Review of nanobody variants against a Pseudomonadaceae carrier domain

A serine at the start of a helix, flanked by aspartate and leucine, was the landmark of this site on the target, a carrier domain-containing protein from Pseudomonadaceae. In carrier domains, the serine of this motif typically bears the phosphopantetheine arm. All structures and binding outcomes described here were computed predictions, not measurements.

Target sequence: MFNQVKALTESAVRQQDLLLGTPIDLSRGEDSRLYGVDGSIDSLTLVSIIVDVEEKLRSQLGVEVRLADTTDLPETATPFATLGTLIAYIMDRLSAAQASVQAV

Starting nanobody (VHH, 119 residues): QVQLQESGGGLVQAGGSLRLSCAASGYLIGIFAMAWYRQAPGKEREFVAAISSSGSTFYADSVKGRFTISRDNAKNTVYLQMNSLKPEDTAVYYCAAFRLSPVSVQGYWGQGTQVTVSS

The two are predicted to dock like this:
Amino acid sequence: MFNQVKALTESAVRQQDLLLGTPIDLSRGEDSRLYGVDGSIDSLTLVSIIVDVEEKLRSQLGVEVRLADTTDLPETATPFATLGTLIAYIMDRLSAAQASVQAV
Amino acid sequence: QVQLQESGGGLVQAGGSLRLSCAASGYLIGIFAMAWYRQAPGKEREFVAAISSSGSTFYADSVKGRFTISRDNAKNTVYLQMNSLKPEDTAVYYCAAFRLSPVSVQGYWGQGTQVTVSS
């Protein structure tokens, strides 16, 4: 599961290279900065990544998750700051979605 | 609690034009990034076009030069002008609105409007 989510997420980030004209720097792996004060991407690029991941999870894993809704997170959370925090956020949403499906 | 309603879809011959509208209610769209996505039967929903709150535009490669996204904040509406339509453009088109801060994302979707391009 984690390796699939990591691969999906990296693919979604790499698909944004065409819009930016330069590759997003993932050389620091999960520590690579994405969105926020020191991040390399803007809000529209972040949205594009999030929506693409949602669609890949639906089409490839059969799971519906809402990633573009952080209202239930603490104000101190930074789910989009790095590649690693983004993957962790996605894993948390997947776990919640699978628990809901199993409870039905 | 933003509500989005798409309109302007329909049947059109290849080479024709349509203009889609997405009317927003419940909040003013001026601080939102607005986007169009589309989904053909049996395919993943795909990005079409986006416009930032500051007016910067982005397009999928498959629609560049044919489609134009615009926004009219006074009318609380976003548009997609679609020219030189192809059968491959056939899909349900969805309007989306995103409000972002450095630490949060809130997204809203419309119910979609059907566009059918006949050869």

Residues were numbered sequentially along each chain, not by an antibody scheme. In the starting model, the binder's CDR3 and framework lay against the target helix running from S43 to S59, with CDR2 over target L44. CDR3 also formed backbone hydrogen bonds with the target loop at A68 and T70. Each trial was compared with the reference, the best design up to that point.

1. Predicted affinity following F98I+P102F was lower, and the starting design remained the reference. In CDR3, F98 had covered target V47, V51 and A68, while P102 only grazed target Y35. The variant could not be placed with confidence, so its contacts were unknown. Isoleucine may have covered that hydrophobic patch less well, or losing proline may have loosened the loop, but the trial did not separate the two.

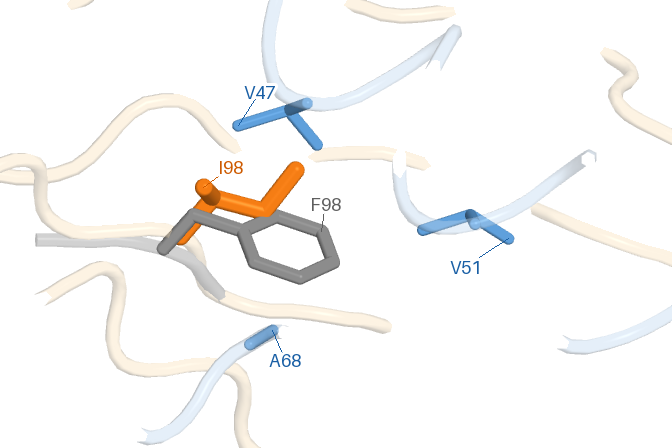
F98I, with the variant laid onto the earlier design's pose, showing the old side chain in gray, the new one in orange and target V47, V51 and A68 in blue. In every panel, a dashed line is a polar contact in that particular model; the discussion ignores those that don't recur across predictions.

2. With A33I+V105I in place, predicted binding rose, and the variant became the reference. In CDR1, A33 had hardly reached target L44, whereas I33 rested against both S43 and L44. In CDR3, I105 kept valine's contacts with target A68 and F80 and its backbone hydrogen bonds to T70. Fuller coverage of the start of the helix was a plausible cause, although neither substitution was tested alone.

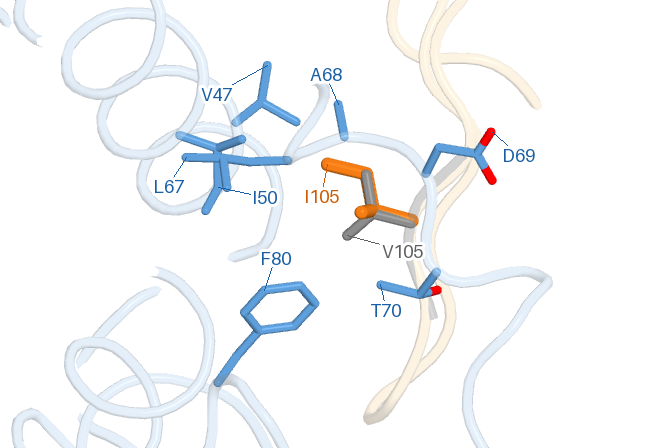
V105I among target V47, I50, A68, T70 and F80.

3. The F58L+I105M variant showed improved binding in the model and was carried forward as the reference. In CDR2, L58 kept phenylalanine's contact with target L44 and added L20, and binder S52 also settled against target L44. M105 retained the isoleucine's interactions and reached further, to target L46, V47 and I50. Its long, flexible side chain appeared to suit the hydrophobic pocket between helix and loop, though L58 may have shared in the gain.

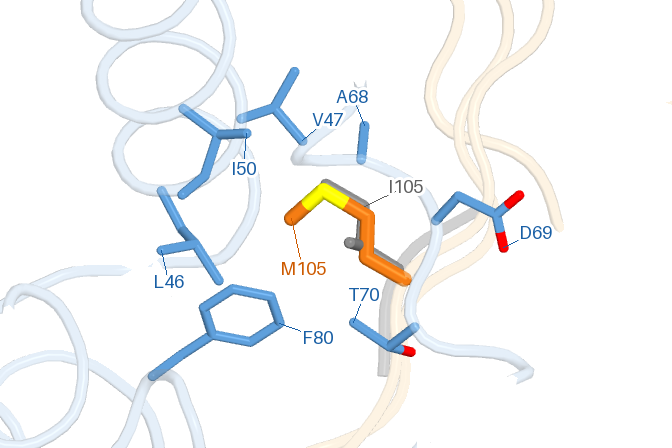
I105M with target L46, V47, I50, A68, T70 and F80.

4. When S52W+M105H was modeled, the complex was greatly destabilized, and neither substitution was kept. Binder S52 had sat against target L44, and M105 had occupied the pocket. No reliable pose emerged for the variant. Tryptophan may have been too bulky for its place in CDR2, and the polar histidine ring was probably a poor match for a nonpolar pocket.

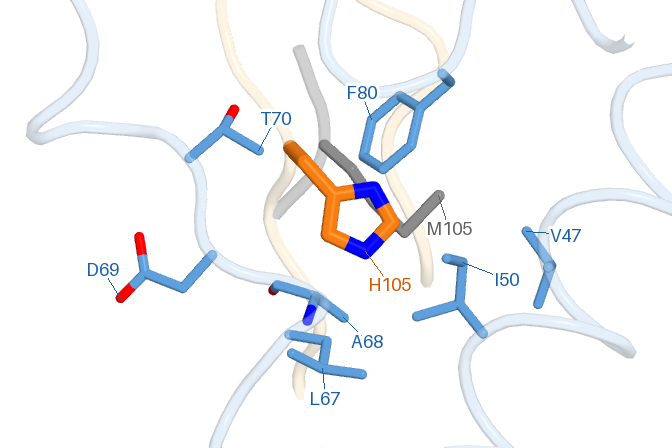
M105H, with the variant laid onto the earlier design's pose, near target V47, I50, A68, T70 and F80.

5. Computed affinity after S52F alone turned out far lower, leaving the reference unchanged. A large ring replaced the small serine beside target L44, and again the binder had no dependable placement. This isolated position 52 and suggested that there was little room there, which could also have accounted for much of the loss in trial 4.

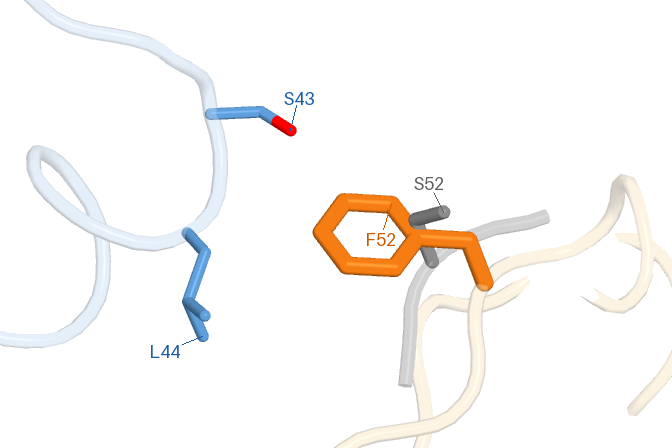
S52F beside target S43 and L44.

6. With S52L+Y59F in place, expected binding fell, and the pair was dropped. Binder L52 still met target L44, while CDR2 position 59 traded a marginal contact with target L20 for one with L19. Binder F47 and L58 gained contact with target L19, and binder A50 with target L44. These additions did not explain the decline, although it fitted a preference for a small residue at position 52.

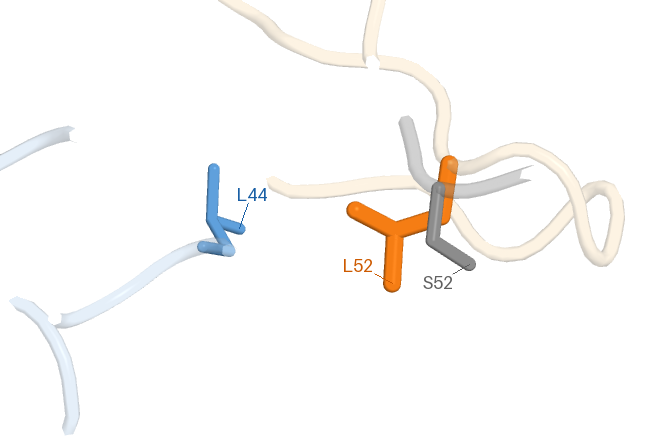
S52L next to target L44.

7. The L58V+L100R variant showed sharply reduced predicted binding and was set aside. Binder L58 had touched target L20 and L44, and L100 in CDR3 had lain across target Y35, S43, L46 and V47. The variant's pose was too uncertain to interpret. Arginine would have brought a charge onto a largely nonpolar surface, and valine would have shortened the reach of position 58, so either could have contributed.

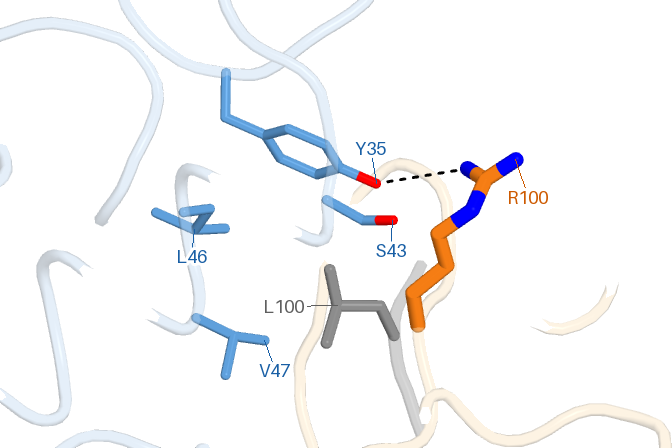
L100R with target Y35, S43, L46 and V47.

8. Modeling L100F gave a less stable complex, so leucine stayed. Binder F100 met the same target residues, Y35, S43, L46 and V47, and the contacts alone offered no explanation. Since the side chain remained hydrophobic, the difference may have been one of shape, with a branched chain fitting better than a flat ring.

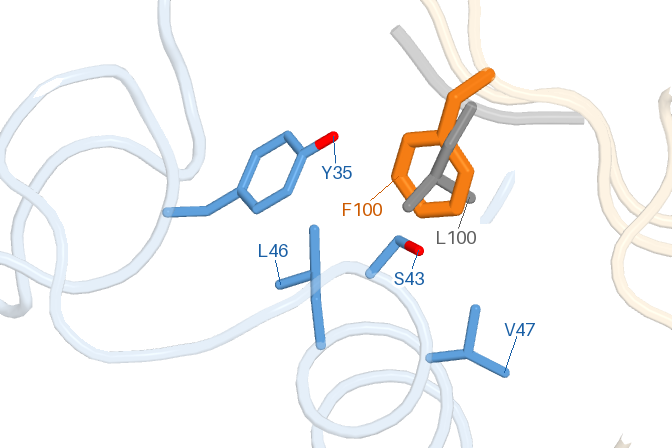
L100F with target Y35, S43, L46 and V47.

9. Predicted affinity following L58R was far higher, and this variant became the reference. Where leucine had made only nonpolar contacts with target L20 and L44, binder R58 formed a salt bridge with target D42 and a hydrogen bond to T45 while still lying against L44. Elsewhere, binder F47 picked up target L19, and binder V103 picked up target T78. Arginine probably suited this mixed surface because its aliphatic stem could cover the leucine while its charged tip reached the polar groups alongside.

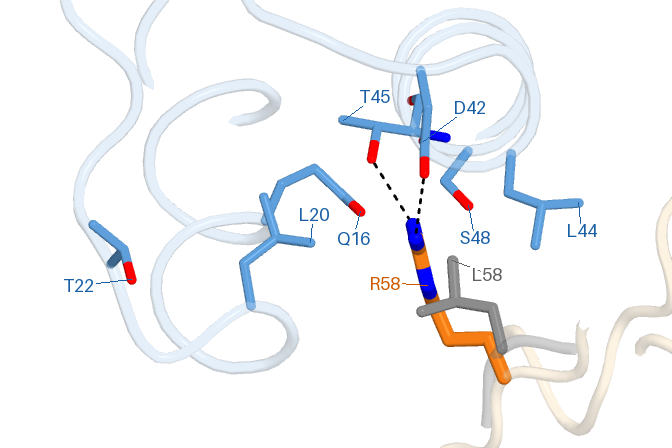
L58R among target L20, D42, L44 and T45.

10. With R58M+M105V in place, modeled binding fell steeply, and the reference held. Binder M58 touched target L19 and L44 but lacked the bonds to D42 and T45. V105 preserved the backbone bonds to target T70 and the contacts with A68 and F80, yet no longer reached L46, V47 or I50. Binder V103 also lost target T78. The loss probably reflected both the missing polar bonds and a less completely filled pocket, in unknown proportions.

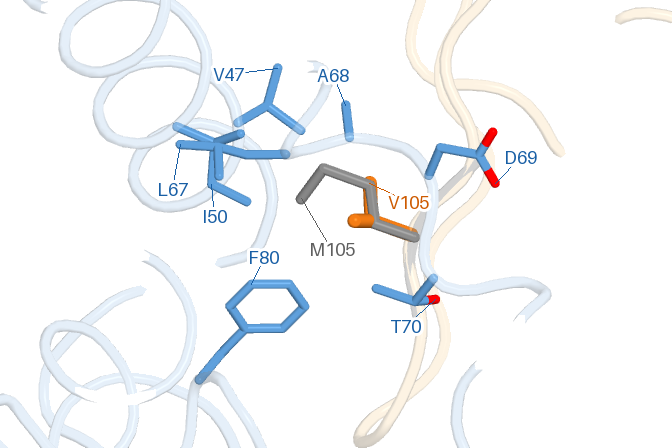
M105V with target V47, I50, A68, T70 and F80.

11. The F98Q+S104T variant showed much weaker computed binding and was not retained. Binder Q98 kept target V47 but gave up V51 and A68, and the contact between binder V103 and target T78 disappeared. CDR3 position 104 was peripheral as either serine or threonine. A polar amide on the hydrophobic patch was the likelier cause, in line with trial 1, although F98 was never changed alone.

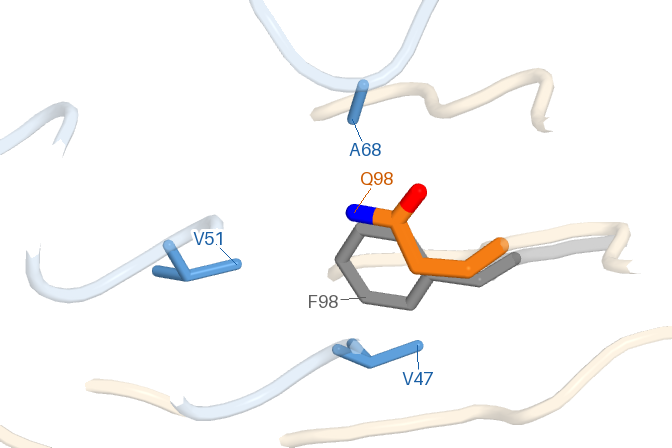
F98Q facing target V47, V51 and A68.

12. When S101F+Q106A was modeled, the complex was strongly destabilized, and both CDR3 substitutions were discarded. S101 had brushed target Y35 and F80, whereas F101 found no consistent partner. Q106 had rested on target T71, but alanine only skimmed A68 and T71. Binder M105 also lost target V47 and I50, suggesting that changes nearby in the loop could unseat it from its pocket.

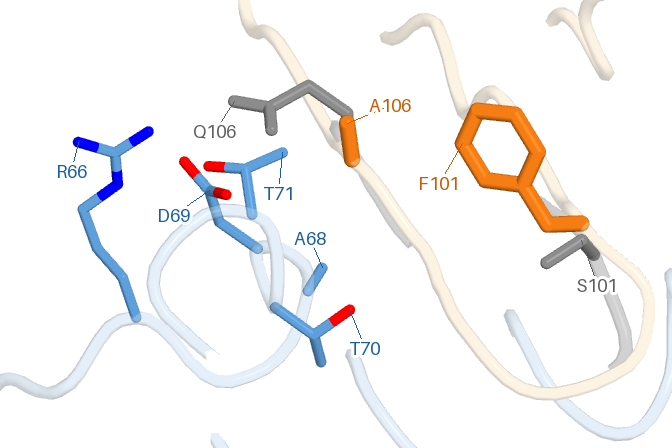
S101F+Q106A with target R66, A68, D69, T70 and T71.

13. Expected affinity after S104M+Q106Y came out lower, so the reference stood. Like the serine before it, M104 scarcely touched target T70 and F80. Y106 kept the contact with target T71, spread onto R66 and D69, and hydrogen-bonded to R66, while binder V103 lost target T78. The tyrosine's wider footprint brought no net benefit in this pair, and the contacts did not clearly show why.

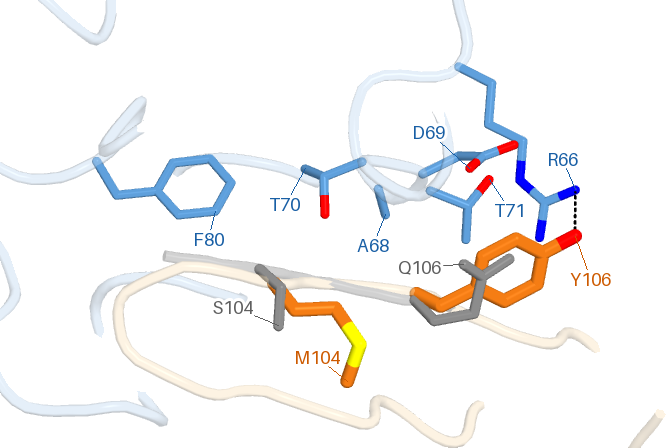
S104M+Q106Y near target R66, D69, T70, T71 and F80.

14. With I33L+S101W in place, predicted binding dropped a long way, and neither was adopted. Binder L33 kept target S43 and L44 and added V47, while W101 made only glancing contact with target Y35. Binder L100 gained target V47, and binder F47 lost target L19. The altered branching at position 33 may have shifted the binder on the helix, but these modest changes did not readily explain so large a loss.

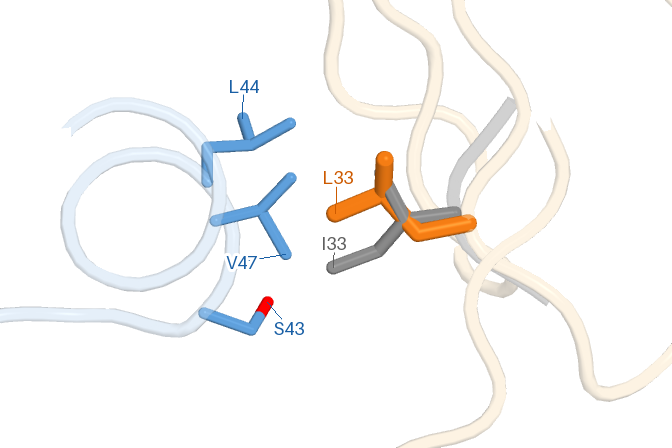
I33L against target S43, L44 and V47.

15. The G107L variant showed reduced binding in the model, and glycine was retained. In CDR3, G107 had made backbone hydrogen bonds to target R66 and A68. Leucine kept the A68 bond and added side-chain contact there, but lost the bond to R66. Although binder I33 gained target V47, binder F98 lost target A68, and framework R45 lost its salt bridge with target E55. Making room for a side chain here appeared to disturb the surrounding interface.

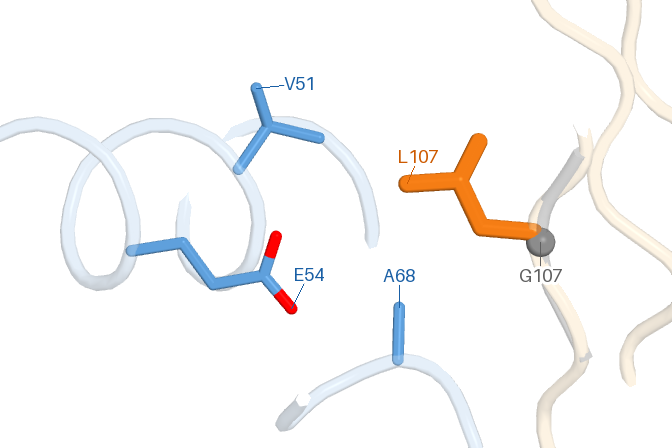
G107L near target V51, E54 and A68.

16. Modeling M105Q+G107E left the complex far less stable, and the reference was kept. Binder Q105 touched target T70 and F80 and hydrogen-bonded to T70, but lost the backbone pairing and methionine's contacts with the helix. E107 lay against target R66 and A68 and bonded to the A68 backbone, but gave up glycine's backbone bonds and brought its negative charge close to target E54. Binder F98, L100 and V103 lost target A68, Y35 and T78, respectively. A vacated pocket and charge repulsion were both plausible causes.

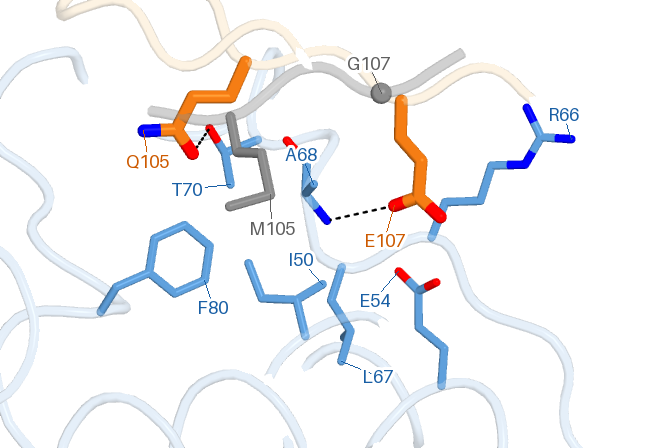
M105Q+G107E with target I50, E54, R66, A68, T70 and F80.

17. Computed affinity following S101W alone was lower, so serine stayed. Binder S101 had lightly touched target Y35 and F80, and tryptophan only brushed Y35, adding bulk without a firm contact. The contacts gave no clear cause. The loss was smaller than in trial 14, which suggested that I33L had carried a cost of its own there.

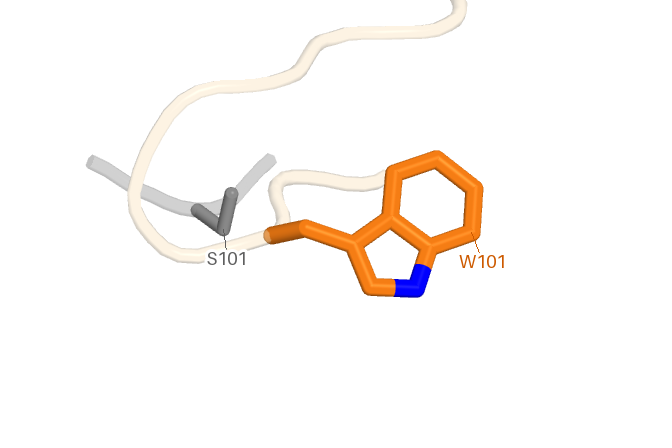
S101W, with no target residue close enough to be drawn.

The best design overall came from trial 9. It differed from the start by A33I+F58R+V105M, its predicted binding was far better, and its interface was modeled with confidence.

Final sequence: QVQLQESGGGLVQAGGSLRLSCAASGYLIGIFIMAWYRQAPGKEREFVAAISSSGSTRYADSVKGRFTISRDNAKNTVYLQMNSLKPEDTAVYYCAAFRLSPVSMQGYWGQGTQVTVSS

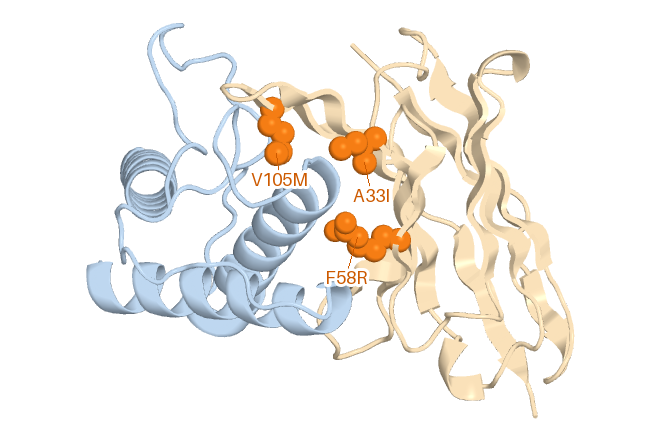
The whole final complex, with the target in pale blue, the binder in pale orange and the side chains that differ from the start as orange spheres.

The predictions favored a binder that covered the target's hydrophobic helix face and met the polar residues at its edge. The clearest single preference was for arginine at binder position 58, engaging target D42, L44 and T45. Methionine at binder position 105 reached furthest into the pocket formed by target L46, V47, I50, A68 and F80, though it was only tested in paired substitutions. The same caveat applied to binder I33, over target S43 and L44, and to the aromatic binder F98, over target V47, V51 and A68. Leucine was preferred to phenylalanine at binder position 100.

The favored design also kept the backbone pairing of binder M105 and G107 with target T70 and A68, and binder Q106 against target T71. Framework Y37 and W109 covered target V51, and framework R45 paired with target E55, although these were never varied. The predictions disfavored bulk at binder positions 52 and 101, a side chain at 107, and variants that put polar or charged groups at 98, 100 or 105. Extra contacts alone did not ensure better predicted binding, particularly when established ones were lost.